Antibody Fv variants against a Streptomyces cysteine-rich CPCC domain-containing protein

The starting design is a 225-residue antibody Fv that sits mostly on loops of its target, a cysteine-rich CPCC domain-containing protein from Streptomyces, and also reaches two helical patches.

Target sequence, possibly one domain of the protein: MTGPRHHPAPPPPPLPPLEELLPCPCCGHRTLGELWAYEICPVCYWEEDPFQLRHPTSGGGPNHGLSLIEAQANYRRIGAVTEEMRRYVRPPRDDEPVDPGFRPADPGRDPFEQGPAHDPMPGDLTTLYYWRPTYWRRHLAP

Starting design: VH: QITLKESGPTLVKPTQTLTLTCTFSGFSLSDGGVRLSWIRQPPGKALEWLASISGADIKFYNPSLKSRLTVTKDTSKNQVVLTMTNMDPVDTATYYCARIGSYGFVYWGQGTLVTVSS VL: DIQMTQSPSSLSTSVGDRVTITCRASQDIKPHLAWYQQKPGKAPKLLIYDATNLESGVASRFSGSGSGTDFTFTISSLQPEDVATYFCQQRLKGPFTFGQGTKLEIK

Binder residues are marked HC for the heavy chain or LC for the light chain, and numbering is sequential along each chain. All structures and binding changes come from computational prediction, with nothing measured in the lab.

Target Y38 is surrounded by HC R35, HC F60 and LC F96. In CDR-H2, HC I58 lies against target W36, P50, F51 and M121, with HC A56 also meeting F51 and HC F60 also meeting W36. HC S102 rests on target H64. In CDR-L1, LC K30 touches target Y45, LC P31 meets target Y88, and LC H32 contacts target I40 and Y45. CDR-L3 supplies a salt bridge from LC R91 to target E47 and a backbone hydrogen bond from LC G94 to target A37, while LC L92 and LC K93 lie against target I40 and E39, respectively. Each mutation is made on the best design so far, the incumbent.

Trial 1. The predicted interaction between the target and the HC G32I variant suffers. The glycine, in CDR-H1, only grazes target F51, and the isoleucine variant cannot be placed with confidence. A branched side chain may crowd this spot or restrict a backbone shape that glycine allows. The starting design remains the incumbent.

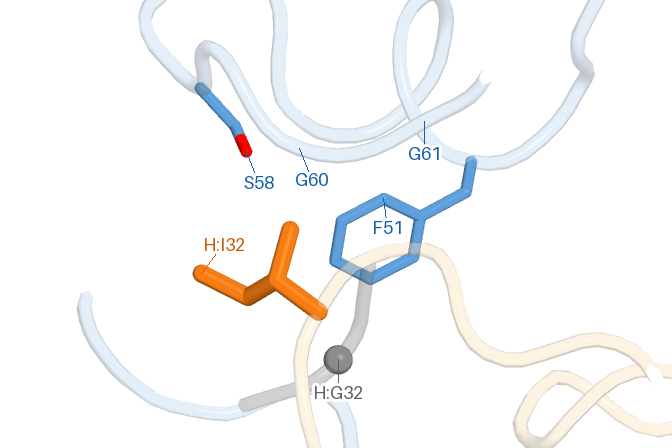
HC G32I with target F51, S58, G60 and G61, showing the old side chain in gray, the new one in orange and target residues in blue. Throughout, dashed lines are the polar contacts of just the one model drawn; the text follows the consensus of the predictions, so the two can differ.

Trial 2. The LC H32N variant is predicted to bind far more strongly than the incumbent. The CDR-L1 histidine lies against target I40 and Y45 and hydrogen bonds to the latter; asparagine keeps both interactions with Y45 but leaves I40. LC L92 trades its packing on target I40 for a backbone-to-backbone hydrogen bond with it, and LC K30 loses contact with target Y45. The smaller polar side chain may let CDR-L3 settle against the target's main chain. LC H32N is carried forward.

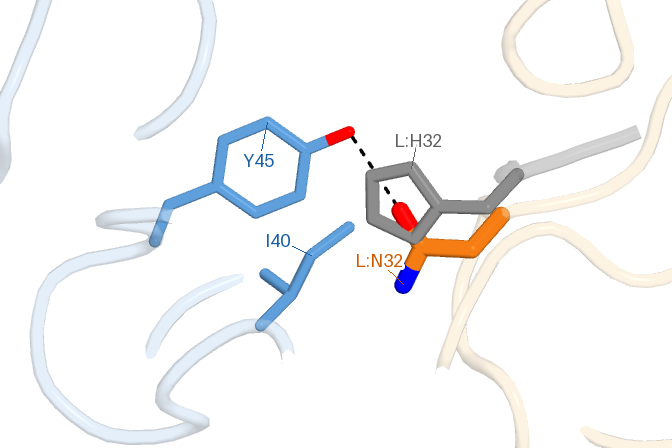
LC H32N with target I40 and Y45.

Trial 3. For the HC G33R variant, the computed strength of binding shrinks sharply. This CDR-H1 glycine makes only glancing contact with target F51, G60 and G61, and no reliable pose emerges with arginine. There may be too little room beside the target loop for a long, charged side chain. The mutation is dropped.

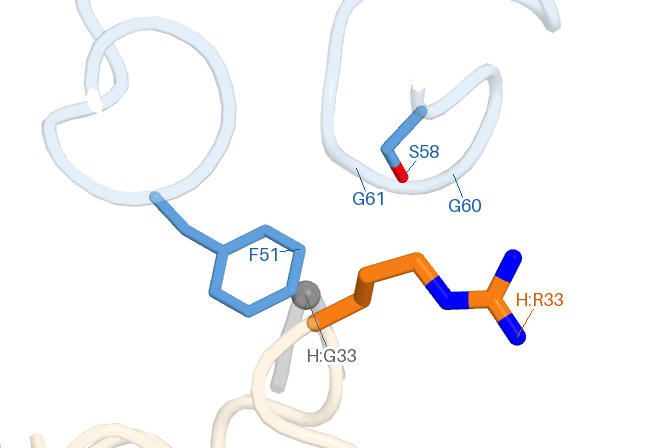
HC G33R with target F51, S58, G60 and G61.

Trial 4. After LC L92E, the binder is expected to hold the target far more loosely than the incumbent does. The backbone hydrogen bond from this CDR-L3 position to target I40 disappears, and glutamate merely brushes target Y38, E39 and I40. Repulsion from target E39 is a plausible cause. HC F60 gains contact with target W36 and HC S102 bonds to the backbone of target G61, but these do not compensate. Leucine stays.

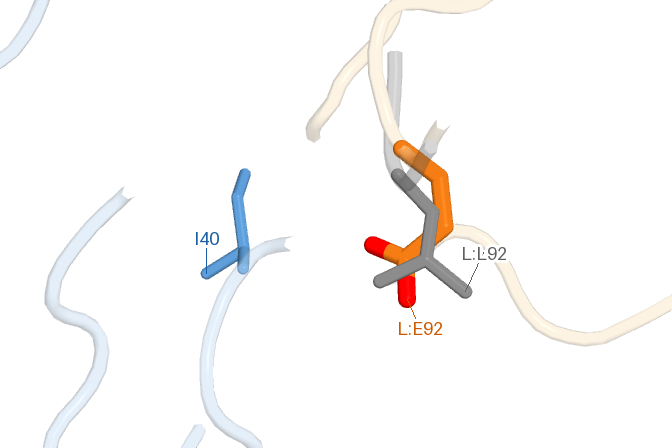
LC L92E with target I40.

Trial 5. Relative to the incumbent, HC S52Y is predicted to disfavor complex formation. The CDR-H2 serine rests against target Y38; tyrosine does too, and adds a hydrogen bond to the backbone of target W36. However, HC I58 leaves target F51, HC F60 leaves target Y38, and HC S102 loses its hydrogen bond to the backbone of target P62. The ring seems to make room for itself at its neighbors' expense, and serine is kept.

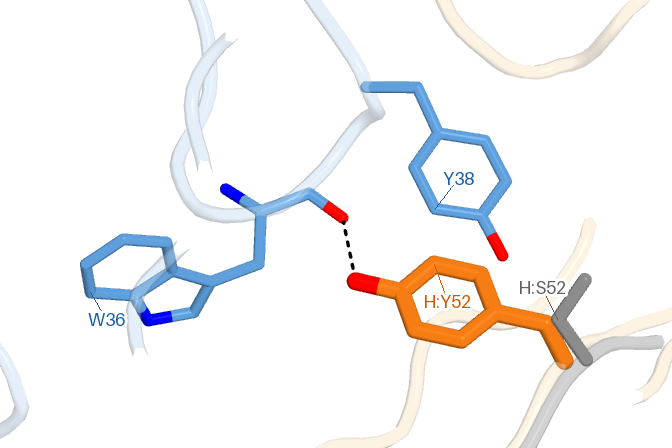
HC S52Y with target W36 and Y38.

Trial 6. As modelled, the LC P31S variant may well bind far less tightly than the incumbent. The CDR-L1 proline lies against target Y88 in a helix, whereas the serine variant has no dependable placement. Proline offers a nonpolar surface and restrains the backbone, and losing either could matter. The incumbent is unchanged.

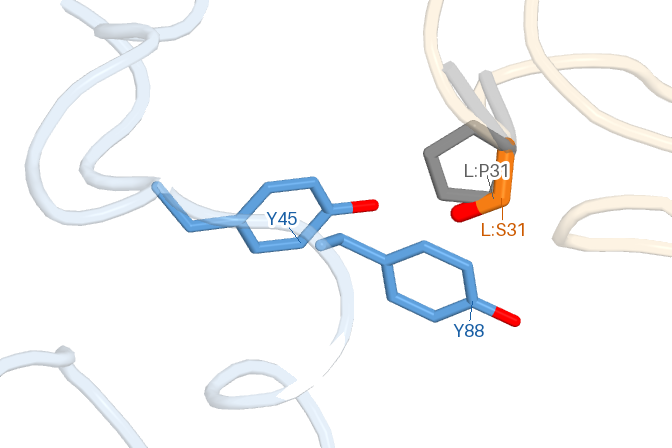
LC P31S, laid onto the earlier design's pose, with target Y45 and Y88.

Trial 7. The computed interaction between the target and the LC P31M variant suffers badly. Methionine still meets target Y88, so nonpolar contact alone does not appear to replace proline. LC K30 now comes close to target R90, bringing two positive charges together. Both observations fit a role for proline in holding the shape of CDR-L1, and it is retained.

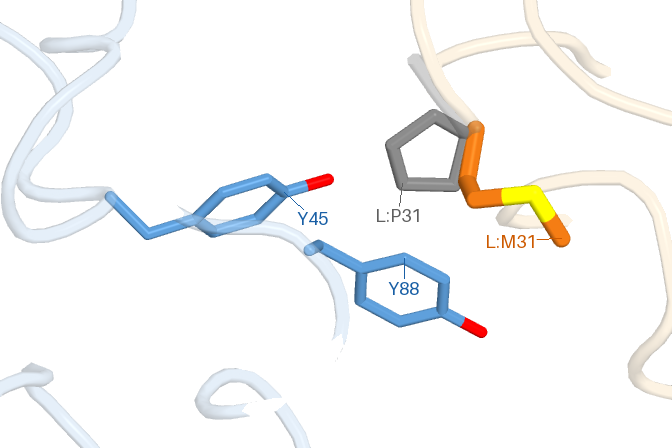
LC P31M with target Y45 and Y88.

Trial 8. The LC K93Y variant is predicted to bind much less strongly than the incumbent. Both side chains lie against target E39 from CDR-L3, but only lysine offers an opposite charge, which may account for the drop. Elsewhere, HC F60 gains contact with target W36 and HC S102 loses its hydrogen bond to the backbone of target P62. Lysine stays.

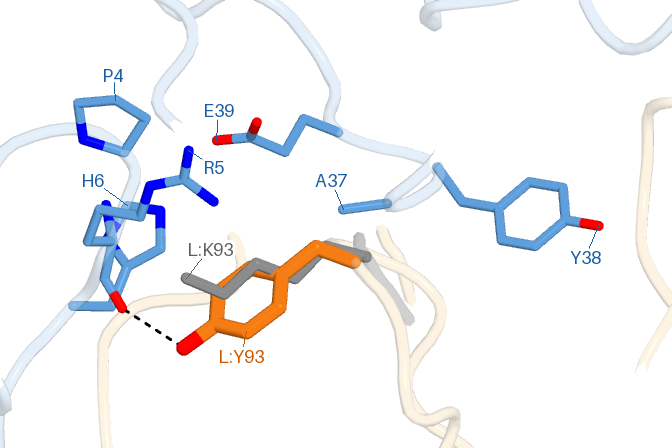
LC K93Y, with the old binder laid onto the new pose, beside target P4, R5, H6, A37, Y38 and E39.

Trial 9. For the HC R35K variant, the predicted strength of binding shrinks. In the incumbent, this CDR-H1 arginine lies against target Y38 and P62 and forms a salt bridge with target E47. Lysine keeps only the Y38 contact. Since the charge is unchanged, arginine's longer reach and flat guanidinium group probably matter. The mutation is set aside.

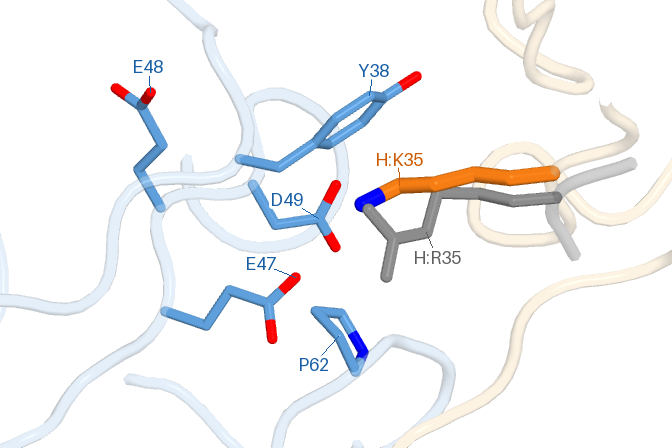
HC R35K with target Y38, E47, E48, D49 and P62.

Trial 10. After LC R91Y, the modelled binder holds the target far more loosely than the incumbent does. The salt bridge from CDR-L3 to target E47 is gone, and tyrosine only skims target I40. The pose shifts, HC I58 comes off target F51, and LC G94 loses its backbone hydrogen bond with target A37. This suggests that the charge pair helps position the whole Fv. Arginine is kept.

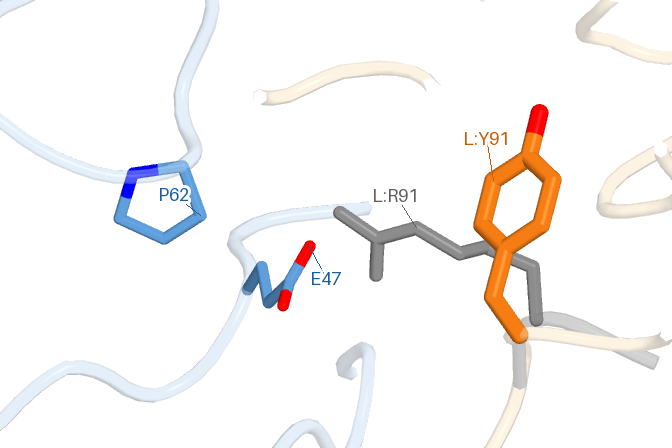
LC R91Y with target E47 and P62.

Trial 11. Relative to the incumbent, HC R35G strongly disfavors complex formation in the prediction. Glycine makes no consistent target contact, giving up both the packing on target Y38 and P62 and the salt bridge with target E47. New contacts from HC A56 to target M121 and HC F60 to target W36 fall short of replacing them. The drop exceeds that for lysine, plausibly because lysine retains some packing and a positive charge. The incumbent stands.

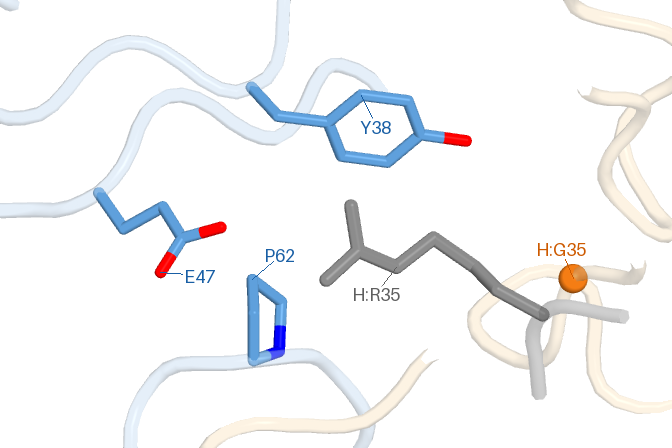
HC R35G with target Y38, E47 and P62.

Trial 12. By computation, the LC K93F variant may well bind much less tightly than the incumbent. Phenylalanine touches target E39 just as lysine does, so the contacts alone do not explain the result. With tyrosine faring similarly, a reasonable inference is that this acidic neighbor prefers a flexible, positive side chain to a neutral ring. Lysine is again retained.

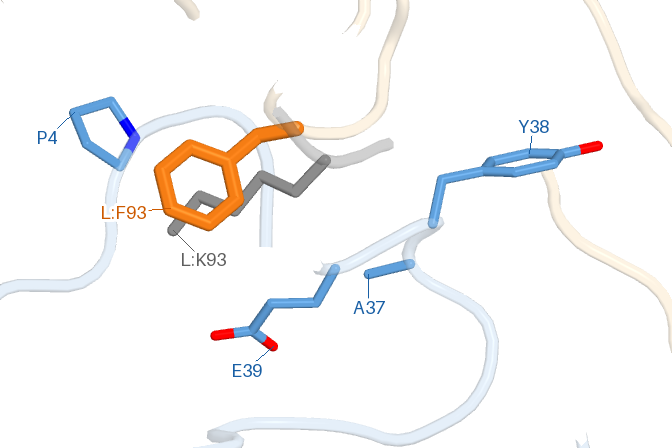
LC K93F with target P4, A37, Y38 and E39.

Trial 13. The predicted interaction between the target and the HC G32R variant suffers greatly. Where glycine lightly touches target F51, arginine yields no trustworthy pose from which to read contacts. Both a hydrophobic and a charged replacement lose here, which points to size or backbone freedom as the constraint. Glycine stays.

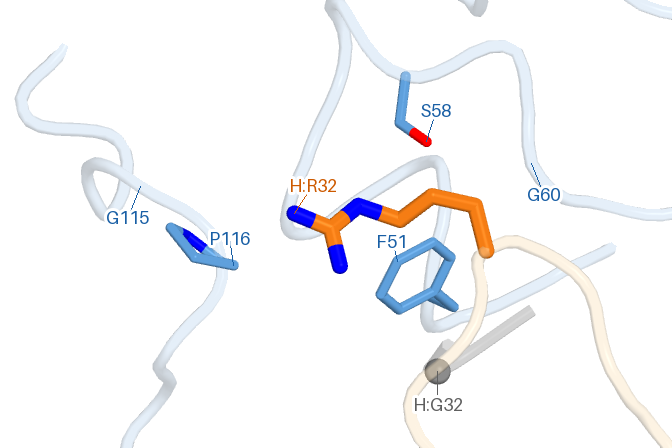
HC G32R, laid onto the earlier design's pose, with target F51, S58, G60, G115 and P116.

Trial 14. The LC L92Y variant is computed to bind less strongly than the incumbent. Tyrosine preserves the backbone hydrogen bond with target I40 and adds packing against it. HC F60 gains contact with target W36, LC K30 meets target Y45, and LC K93 forms a salt bridge with target E39. However, HC R35 loses its salt bridge with target E47, a loss that may outweigh all these additions. The mutation is dropped.

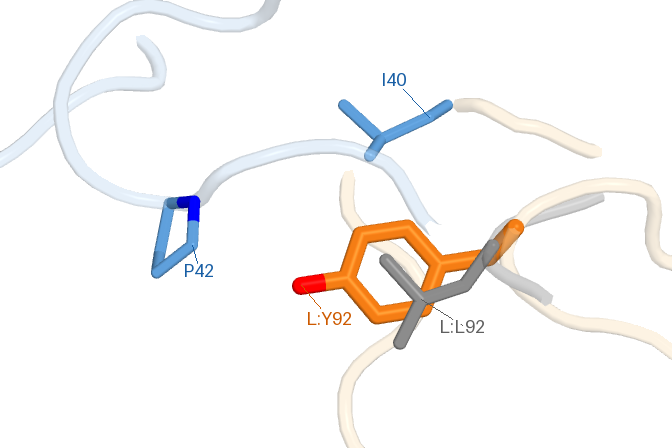
LC L92Y with target I40 and P42.

Trial 15. For the LC N32L variant, the expected strength of binding shrinks. Leucine lies against target I40 and Y45, but its side chain cannot make asparagine's hydrogen bond to Y45. Histidine and leucine both touch I40 and both trail asparagine, suggesting that a compact polar group suits this position better than extra packing does. Asparagine is kept.

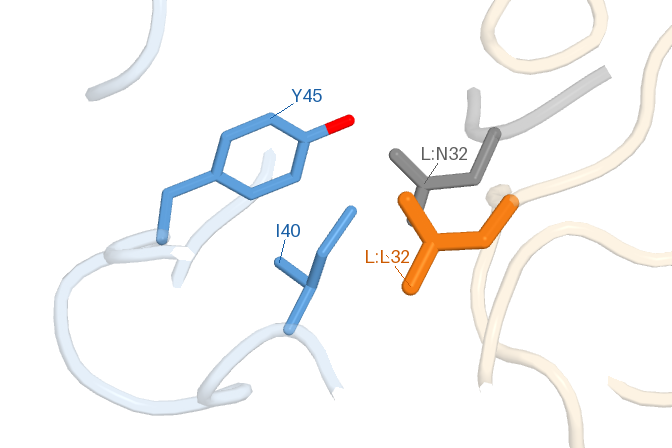
LC N32L with target I40 and Y45.

Trial 16. After LC P31Y, the binder is predicted to hold the target more loosely than the incumbent does. Tyrosine maintains the contact with target Y88, and LC N53 gains a hydrogen bond to that same residue. This may soften the loss relative to serine and methionine, though none of these replacements restrains the backbone as proline does. Proline remains.

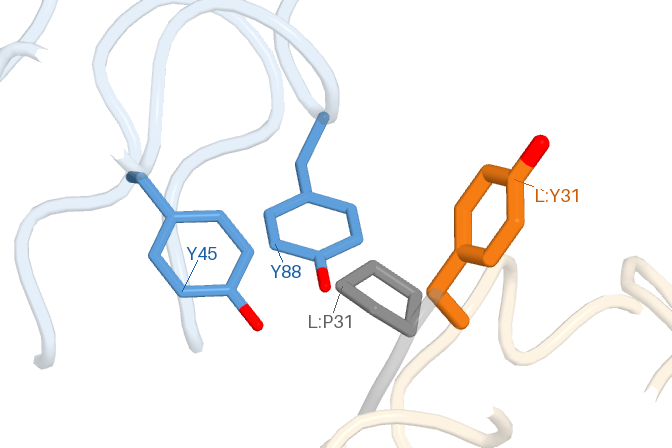
LC P31Y with target Y45 and Y88.

Trial 17. Relative to the incumbent, LC D50V is predicted to favor complex formation. The CDR-L2 aspartate scarcely reaches target Y45 and M85, whereas valine settles against target Y88. HC Y103 gains packing on target M85, and LC N53 gains a hydrogen bond to target Y88. Replacing a charge that is costly to bury with a small hydrophobic group probably lets this helix fit more snugly. LC D50V is carried forward.

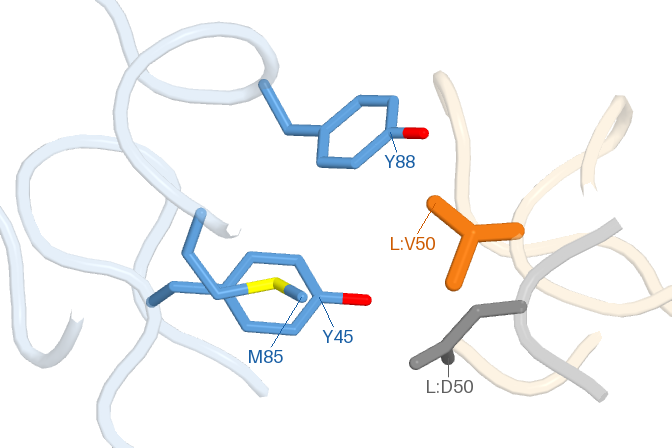
LC D50V with target Y45, M85 and Y88.

The best design of the series combines LC H32N and LC D50V: VH: QITLKESGPTLVKPTQTLTLTCTFSGFSLSDGGVRLSWIRQPPGKALEWLASISGADIKFYNPSLKSRLTVTKDTSKNQVVLTMTNMDPVDTATYYCARIGSYGFVYWGQGTLVTVSS VL: DIQMTQSPSSLSTSVGDRVTITCRASQDIKPNLAWYQQKPGKAPKLLIYVATNLESGVASRFSGSGSGTDFTFTISSLQPEDVATYFCQQRLKGPFTFGQGTKLEIK

Its predicted binding is far better than that of the starting design, and its interface is modelled with moderate confidence.

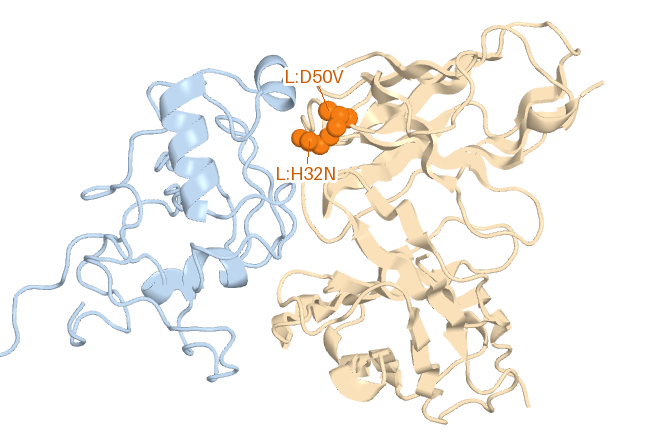
The whole final complex, with the target in pale blue, the binder in pale orange and the side chains changed by LC H32N and LC D50V as orange spheres.

Against this target, the predictions favor arginine at both HC 35 and LC 91, each paired with target E47, and lysine at LC 93 beside target E39. They favor a CDR-L3 whose backbone bonds to target I40 and A37 through LC L92 and LC G94, with target Y38 enclosed by HC R35, a small HC S52 and the rings of HC F60 and LC F96. Target Y45 is best served by a compact hydrogen-bonding partner, asparagine at LC 32, and target Y88 by nonpolar proline at LC 31 and valine at LC 50. The best model also places HC A56 and HC I58 on the hydrophobic patch around target F51, HC S102 and HC Y103 at target H64, and LC N53 at target R87 and Y88, although these positions are not varied.

The predictions argue against bulky replacements for the glycines at HC 32 and HC 33, an acid at LC 50 or LC 92, and the aromatic substitutions tried at HC 52, LC 31 and LC 91 to 93. They also caution against trading established contacts for new ones, particularly the salt bridges to target E47.